# Reshaping a minibinder against an IS200/IS605 family transposase

The target was an IS200/IS605 family transposase from a Cloacimonadota bacterium, or possibly one domain of that protein.

Target sequence: MPGSSLSCLLYHIIFSVKNRQTKIRNPERNRLFQYMGGIINTIGGKPVIINGMDDHVHLLCFLPRHLSISEMVKTIKGKSSWWLNRTFTDRSFPFHWQEGYCVFSVSPEAIDKVKHYILQQDEHHRSMTYNDEFMRYYDKLISVQGKEEEGDGSESD

Starting binder, 85 residues: DEDDEEKVKELAEKLKELAEEAKEAIKKSSGKDKKKIFWKYFNKIYDLLDDPMDDPEMLDAFLDEGGFKDFDDFMDYIYDFVFNR

The predicted pose of the binder on its target:
């Protein structure tokens, strides 16, 4: 129908564990990713793929129209850490996400490339740490936008 | 909405009371029991948070009211309070 709006609010979201001492453990990993998909569905988004390593996660998902990116990320991080700590109470210290996140919009043409990249996390991290991957994104964005404009979606330390 | 603000304030008061109870229980416990007691109270705190966790706008309002950057920042504060950090 003419007059209808078309949008692609698809985002690649990345965030890491706090202090690297609160790793995502192997028995927790698949359940955590499934739970994150459920969170995204519940708030009206749509998950495409979720994967990651013991120290960070990659989410590809559609943003619900009524939430900001920050509200969605706060909810995903908050509910997932809440669920993880509630489900696995054998830690000496509660699991925590690091403050901040990376987010990049994904064009319709790039969907399959980004999905493949997220699926191949084990392969990418055989020779590249999370910090190396983060610096790659940071450097690329700085070369296009400038440093001060970069600060909106990430937090160091 | 004034009703939502009232709910946030009520939640904050209930969580404060529960954290104070946890702090006293931890203070009275032996070192080996502190972890068990902590997780007992943490689960009660999580139960109070079930409804806010399903409402992103309410969760965001709760965190902003307390000056917390995100949920994990809030939980770090609770942990430090309970263990006298």
């Amino acid at each position: 129908m003419p007059g209808s709006s078309l949008s692609c609010l698809l985002y690649h979201i990345i965030f890491s564990v706090k202090n690297r001492q609160t790793k995502i453990r192997n028995p927790e990993r698949n359940r955590l990713f499934q739970y994150m998909g459920g969170i995204i569905n519940t708030i009206g988004g749509k998950p495409v793929i979720i994967n990651g390593m013991d120290d960070h996660v990659h989410l590809l998902c559609f943003l619900p129209r009524h939430l900001s990116i920050s509200e969605m990320v706060k909810t995903i991080k908050g509910k997932s850490s809440w669920w993880l700590n509630r489900t696995f109470t054998d830690r000496s210290f509660p699991f925590h996400w690091q403050e901040g996140y990376c987010v990049f919009s994904v064009s319709p043409e790039a969907i399959d490339k980004v999905k493949h990249y997220i699926l191949q996390q084990d392969e990418h991290h055989r020779s590249m740490t999370y910090n190396d991957e983060f610096m790659r994104y940071y450097d690329k964005l700085i070369s296009v936008q400038g440093k001060e404009e970069e600060g909106d979606g990430s937090e160091s330390d | 909405d004034e009703d939502d603000e009232e709910k946030v304030k009520e939640l904050a008061e209930k969580l404060k009371e529960l954290a104070e109870e946890a702090k006293e229980a931890i203070k009275k416990s032996s070192g080996k029991d502190k972890k068990k007691i902590f997780w007992k109270y943490f689960n009660k705190i999580y139960d109070l948070l079930d409804d806010p966790m399903d409402d992103p706008e309410m969760l965001d309002a709760f965190l902003d009211e307390g000056g917390f950057k995100d949920f994990d920042d809030f939980m770090d504060y609770i942990y430090d309070f309970v263990f006298n950090r």

The site consisted mainly of a target helix, bearing K74, G78, K79, S81, W82, N85 and R86, and the loop after it, which included T89, D90, F93, P94, H96, W97 and E99. The binder faced this surface chiefly with its second and fourth helices.

All structures and binding effects here are computed estimates that only experiments could confirm. Each mutant was built on and compared with the working design, meaning the best design up to that point.

## 1. K35→E/D47→E

In the binder's second helix, K35 hydrogen-bonded to the backbone of target D90 and R91, and D47 formed a salt bridge with target R86. This pair of swaps was predicted to underperform the working design and was dropped.

The mutant could not be placed reliably on the target. Glutamate cannot donate lysine's hydrogen bonds and may have been repelled by target D90, although the swap at 47 could also have contributed.

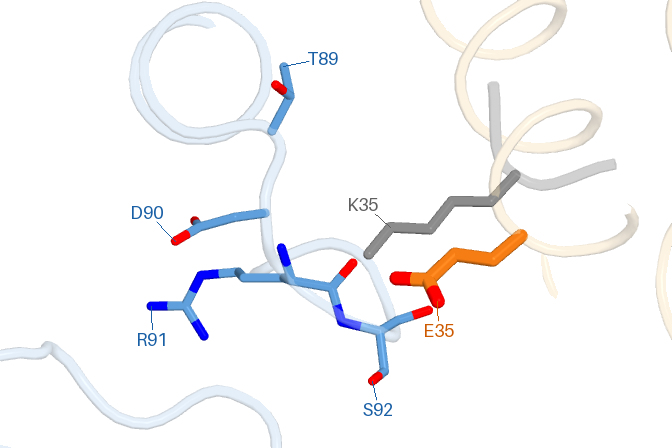
Binder K35→E beside target T89, D90, R91 and S92, with the old side chain gray, the new one orange and target residues blue. These views use one predicted model apiece and draw its polar contacts as dashes; the text counts only contacts that most of the models share.

## 2. Y46→L

Binder Y46, in the second helix, lay against target W82, N85 and R86, with its backbone hydrogen-bonded to W82. The swap appeared highly beneficial to predicted binding and entered the working design.

Leucine kept the same partners. Elsewhere, binder K35, F42 and D70 gained contacts with target S92, N85 and K74 respectively, while binder M53 left target G78 and binder P56 left target L67 and T75. The smaller side chain may have let the helix settle more comfortably against the target.

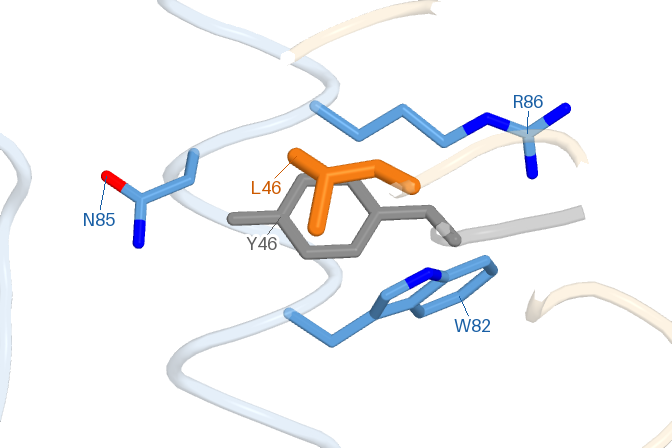
Binder Y46→L with target W82, N85 and R86.

## 3. M53→I/P56→Q

Binder M53, in the second helix, touched target K79 and W82 and hydrogen-bonded to K79 through its backbone. P56, in the third helix, had no lasting target contact. Introducing both swaps was predicted to lower binding sharply, and the mutant was discarded.

No dependable bound structure emerged. Losing the rigid proline might have altered the start of the third helix, but this mutant could not separate the two swaps.

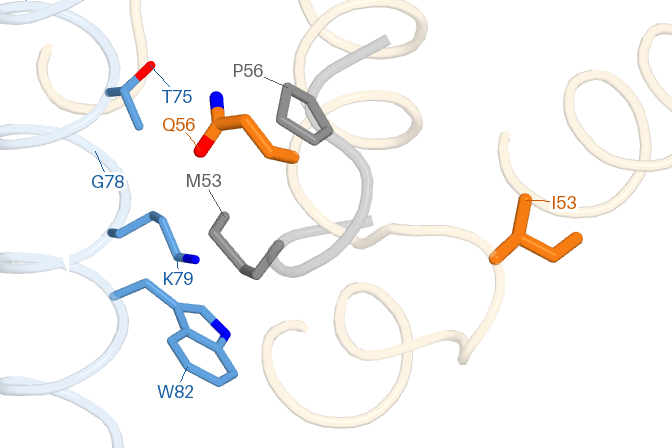
Binder M53→I/P56→Q, overlaid on the earlier design's pose, with target T75, G78, K79 and W82.

## 4. Y79→K

Binder Y79, in the fourth helix, rested on F93 and P94 of the target loop. In the predictions, this mutant fell far short of the working design and was set aside.

Its position on the target was uncertain. A flexible, charged lysine was probably a poor substitute for a broad aromatic face against these nonpolar rings.

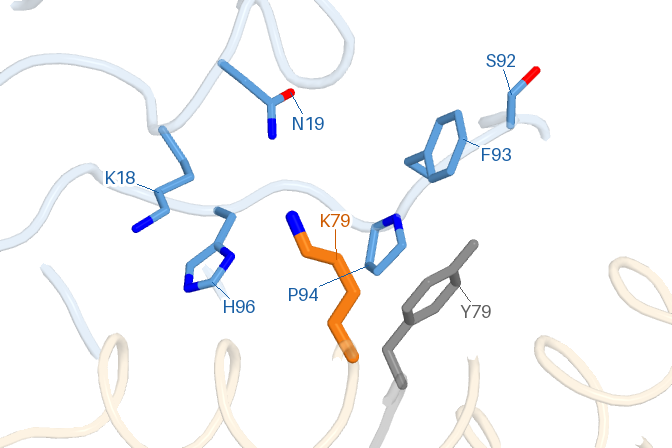
Binder Y79→K with target K18, F93, P94, H96 and neighboring residues.

## 5. N43→L/M53→I

Binder N43, in the second helix, only grazed target N85, R86 and T89, while M53 lay against target K79 and W82. The pair appeared beneficial to modelled binding, and both swaps were carried forward.

L43 packed against target R86 and T89. I53 touched target G78, K79 and W82, though without the backbone hydrogen bond to K79, and the recently gained contacts with target S92 and K74 disappeared. Arginine and lysine have carbon-rich stems that aliphatic side chains can cover, which may explain the gain, but neither swap could be credited alone.

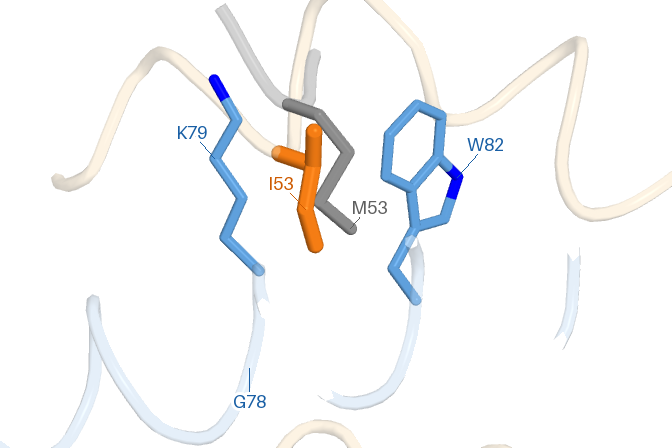
Binder M53→I with target G78, K79 and W82.

## 6. F71→V/D76→A

In the fourth helix, binder F71 touched target G78 and W82. D76 formed a salt bridge with target K18 and both contacted and hydrogen-bonded to target H96. Introducing the pair was predicted to raise binding, and both swaps joined the working design.

V71 touched only target G78. A76 gave up the salt bridge but stayed against target H96, hydrogen-bonding through its own backbone. Binder L49 replaced D50 against target W82, and binder M75 lost touch with H96. Smaller side chains may have allowed a closer fit, though their separate effects were unknown.

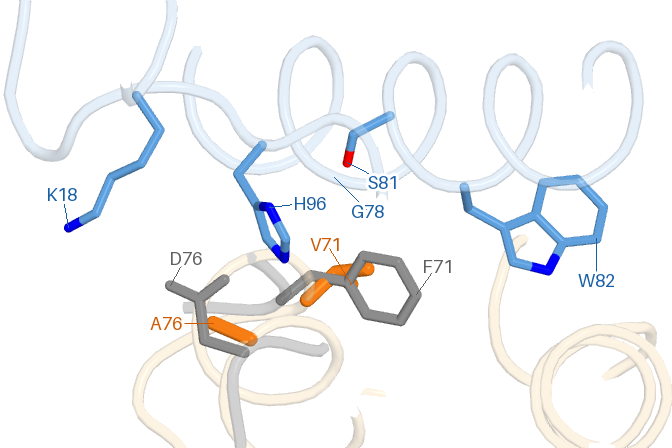
Binder F71→V/D76→A with target K18, G78, S81, W82 and H96.

## 7. L63→D/A76→E

Binder L63, in the third helix, made no consistent contact with the target, while A76 sat against target H96. This set was computed to underperform the working design by a wide margin and was not kept.

The complex could not be modelled with confidence. Aspartate may have disturbed the binder's own packing, and glutamate may have crowded target H96.

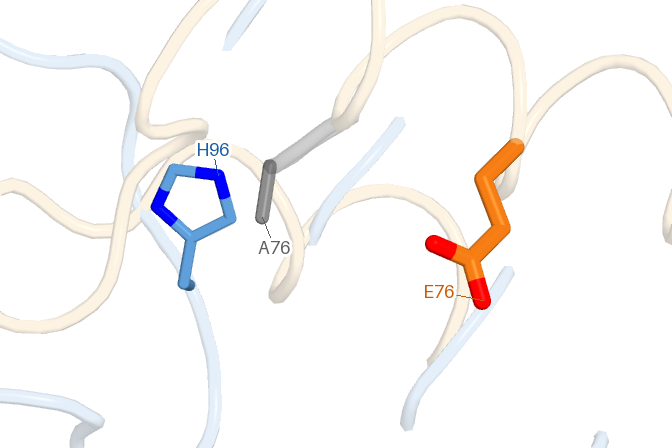
Binder A76→E, superimposed on the earlier design's pose, beside target H96.

## 8. F42→Y/L59→F

Binder F42, in the second helix, touched target N85 and P94, whereas L59, in the third, had no regular target partner. The swaps appeared strongly detrimental to predicted binding and were dropped.

No trustworthy binding arrangement was found. The added hydroxyl at 42 may have been hard to bury, or the ring at 59 may have strained the binder's fold.

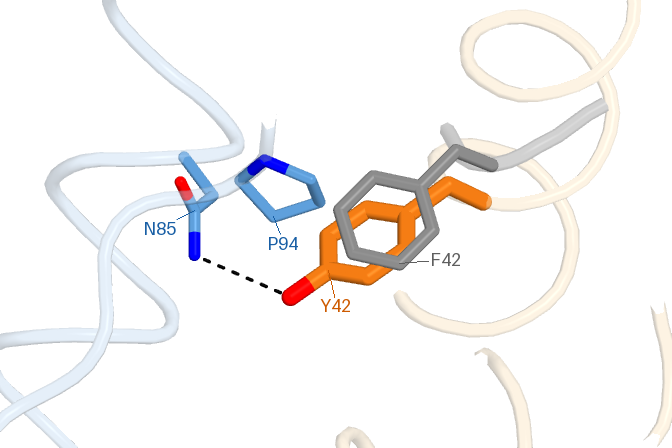
Binder F42→Y with target N85 and P94.

## 9. D50→E/A76→T

Binder D50, in the second helix, formed a salt bridge with target R86, and A76 met target H96 through packing and a backbone hydrogen bond. Introducing these swaps was expected to leave binding about the same, so the working design stayed as it was.

E50 retained the salt bridge and also reached target W82, while T76 only brushed target F93 and H96. A gain may have offset a loss, or both swaps may have been nearly neutral.

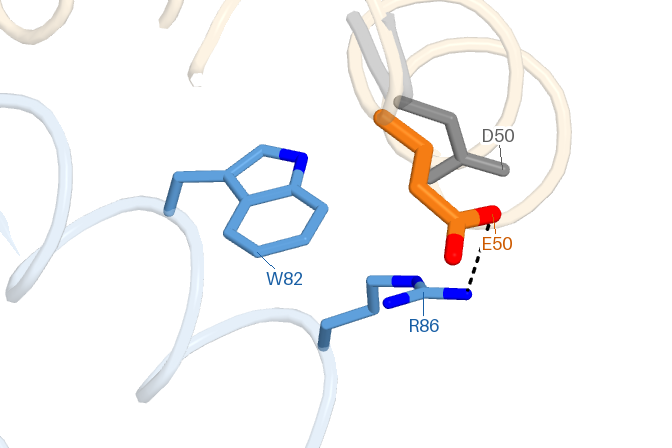
Binder D50→E with target W82 and R86.

## 10. Y79→L

The ring of binder Y79 covered target F93 and P94. The leucine mutant ranked far below the working design in predicted binding and was rejected.

L79 still touched both residues. Farther away, binder K35 lost its hold on target D90, and binder W39 traded packing against target N85 for R91. Together with the lysine result, this suggested that the loop needed tyrosine's size or flat shape, and that hydrophobicity alone was insufficient.

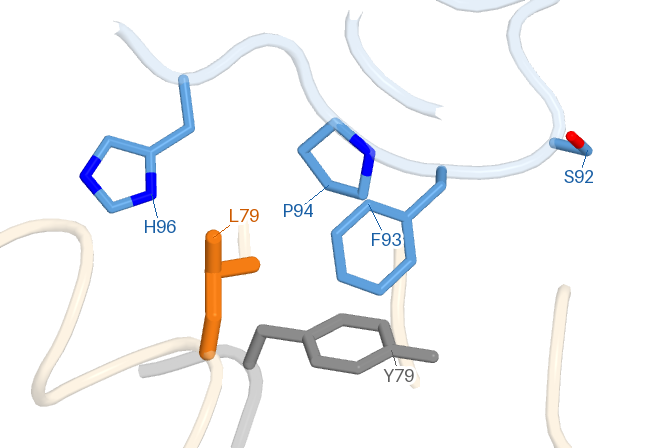
Binder Y79→L with target S92, F93, P94 and H96.

## 11. P56→Q/Y79→K

Binder P56 lacked a stable target contact, and Y79 leaned on target F93 and P94. The combination appeared severely detrimental to computed binding and was not adopted.

The mutant had no well-defined placement. Y79→K had already done similar damage alone, so the result said little about the proline.

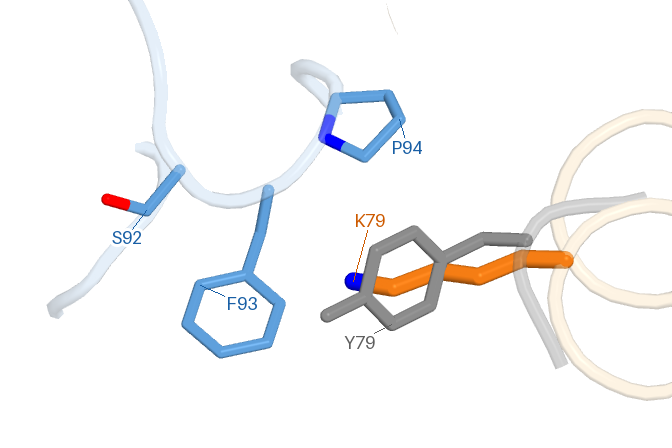
Binder Y79→K, laid over the earlier design's pose, with target S92, F93 and P94.

## 12. D47→E/D72→S

Binder D47 paired with the charge of target R86. D72, in the fourth helix, hydrogen-bonded to target S81 and the backbone of W97, and also lay against W97. Introducing the swaps was predicted to reduce binding greatly, and neither was retained.

E47 lost the salt bridge despite keeping its charge. S72 preserved the bond to target W97 and touched H96, but lost the bond to S81, while binder M75 gained contact with target W82. Aspartate's particular reach probably mattered at one or both positions.

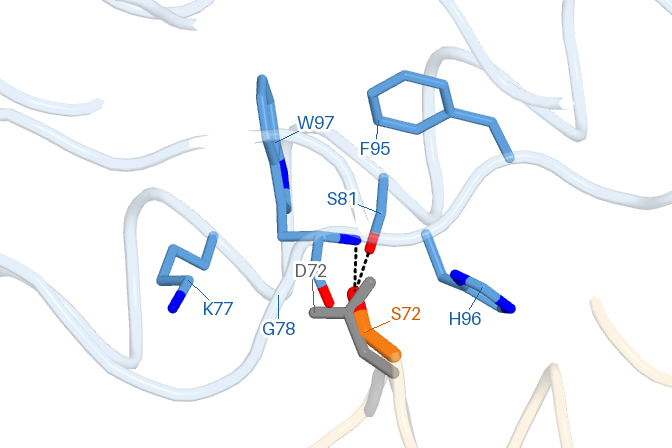
Binder D72→S with target K77, G78, S81, F95, H96 and W97.

## 13. L63→D

Binder L63, which had no persistent target partner, was here swapped alone. The mutant was predicted to trail the working design badly and was discarded.

Its bound structure was uncertain, and interface contacts did not explain the loss. Leucine probably supported the binder's hydrophobic core, where a charge would be costly. This swap alone could have accounted for mutant 7.

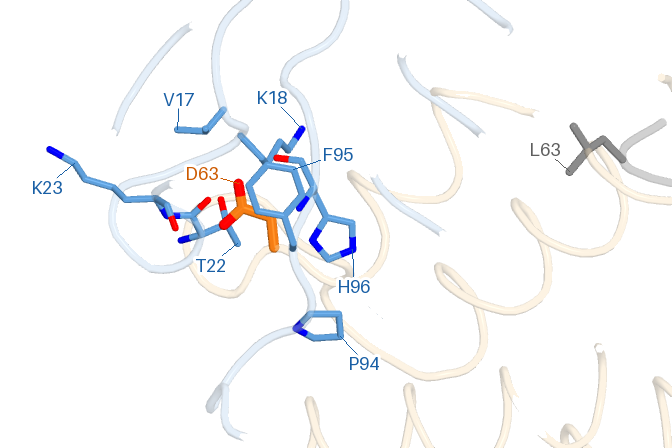
Binder L63→D, mapped onto the earlier design's pose, with target residues including K18, K23, F95 and H96.

## 14. L43→W/I53→L

Binder L43 lay against target R86 and T89, and I53 against target K79 and W82. These swaps appeared very harmful to modelled binding, leaving the working design unchanged.

W43 touched target R86 and hydrogen-bonded to its backbone but lost T89. L53 kept isoleucine's partners, while binder D50 replaced L49 against target W82. The bulky indole or the altered branching at 53 may have shifted the helix.

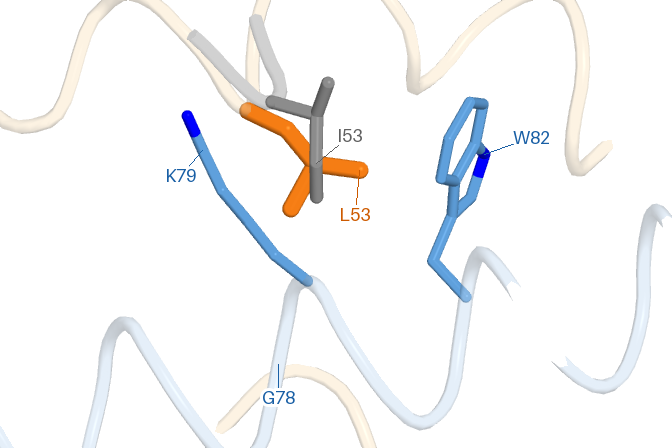
Binder I53→L with target G78, K79 and W82.

## 15. F42→W/L43→M

Binder F42 spanned target N85 and P94, while L43 spanned target R86 and T89. Introducing this pair was computed to weaken binding substantially, and it was dropped.

W42 kept only P94, and M43 only R86. As in mutant 10, binder K35 released target D90, and binder W39 moved its packing from target N85 to R91. The original side chains seemed better shaped to hold the target's helix and loop at once.

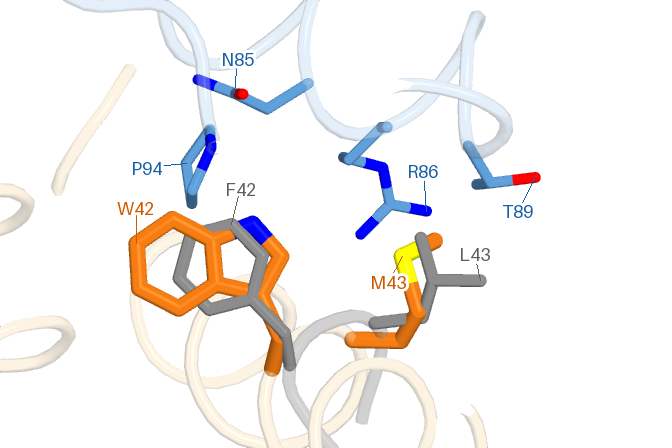
Binder F42→W/L43→M with target N85, R86, T89 and P94.

## 16. V71→Q/M75→S

In the fourth helix, binder V71 covered target G78, and M75 touched target S81. This set was predicted to fare far worse than the working design and was not carried forward.

Q71 stayed against target G78 and added a hydrogen bond to its backbone, whereas S75 left S81 and scarcely reached target P94. Binder A76 gained contact with target F93, and binder D72 stopped packing against target W97. The new bond probably could not repay the lost nonpolar packing.

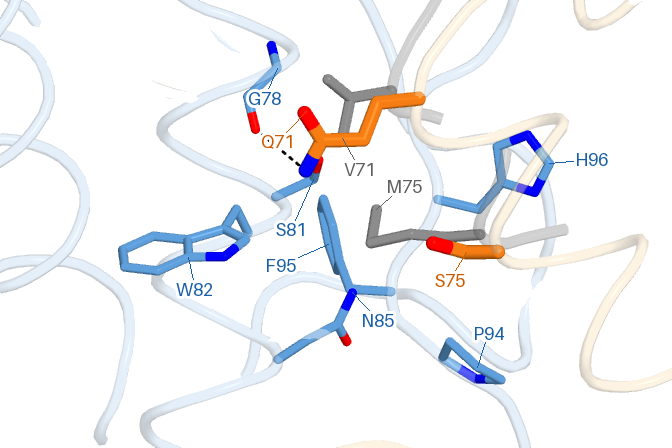
Binder V71→Q/M75→S with target G78, S81, W82, P94 and nearby residues.

## 17. L43→F/I53→R

Binder L43 contacted target R86 and T89, and I53 contacted target K79 and W82. The pair appeared highly detrimental to predicted binding and was set aside.

No convincing complex was obtained. Arginine may have been repelled by target K79, or phenylalanine may have been too bulky at 43.

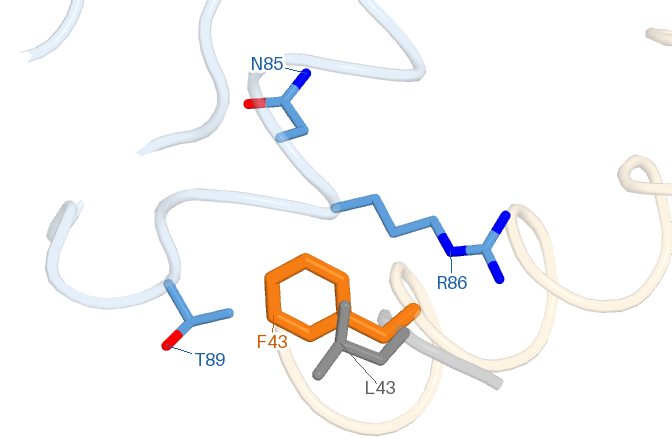
Binder L43→F with target N85, R86 and T89.

## The final design and what the target wanted

The best design overall was mutant 6, carrying N43→L/Y46→L/M53→I/F71→V/D76→A. Its predicted binding was far better than that of the starting binder, and its interface was modelled with confidence.

Final sequence: DEDDEEKVKELAEKLKELAEEAKEAIKKSSGKDKKKIFWKYFLKILDLLDDPIDDPEMLDAFLDEGGFKDVDDFMAYIYDFVFNR

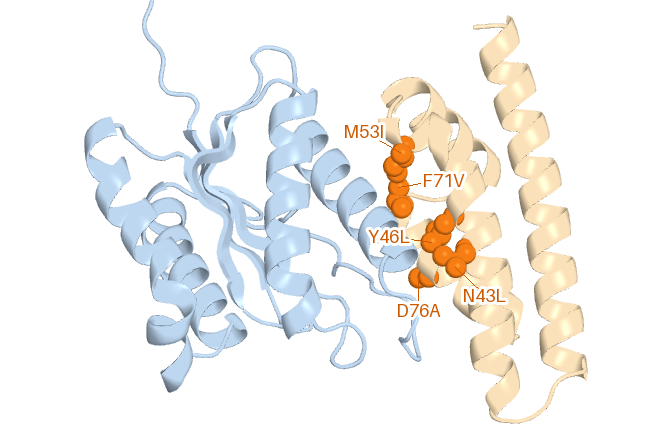
The whole final complex, with the target pale blue, the binder pale orange and side chains that differ from the start shown as orange spheres.

The predictions favored medium-sized aliphatic side chains along the target helix, with binder L43, L46, L49 and I53 covering the stretch around target K79, W82 and R86. Leucine at 46 was the only gain traced to a single swap. The target loop around P94 was met by aromatic binder residues F38, W39, F42 and Y79, and neither lysine nor leucine could stand in for Y79. In the fourth helix, compact V71 and A76 were favored as a pair, alongside M75.

Charged binder residues surrounded this packing: D47 and D50 faced target R86, D54 faced target K79, D60 faced target K74, and K69 faced target E99. Binder K35 and D72 hydrogen-bonded to the target loop's backbone.

The predictions argued against an acid at binder position 63, even though it made no lasting target contact. Less certainly, because the swaps came in pairs, they disfavored larger rings at 42 and 43, polar residues at 71 and 75, an acid at 35, a positive charge at 53, and replacing the aspartates at 47 and 72.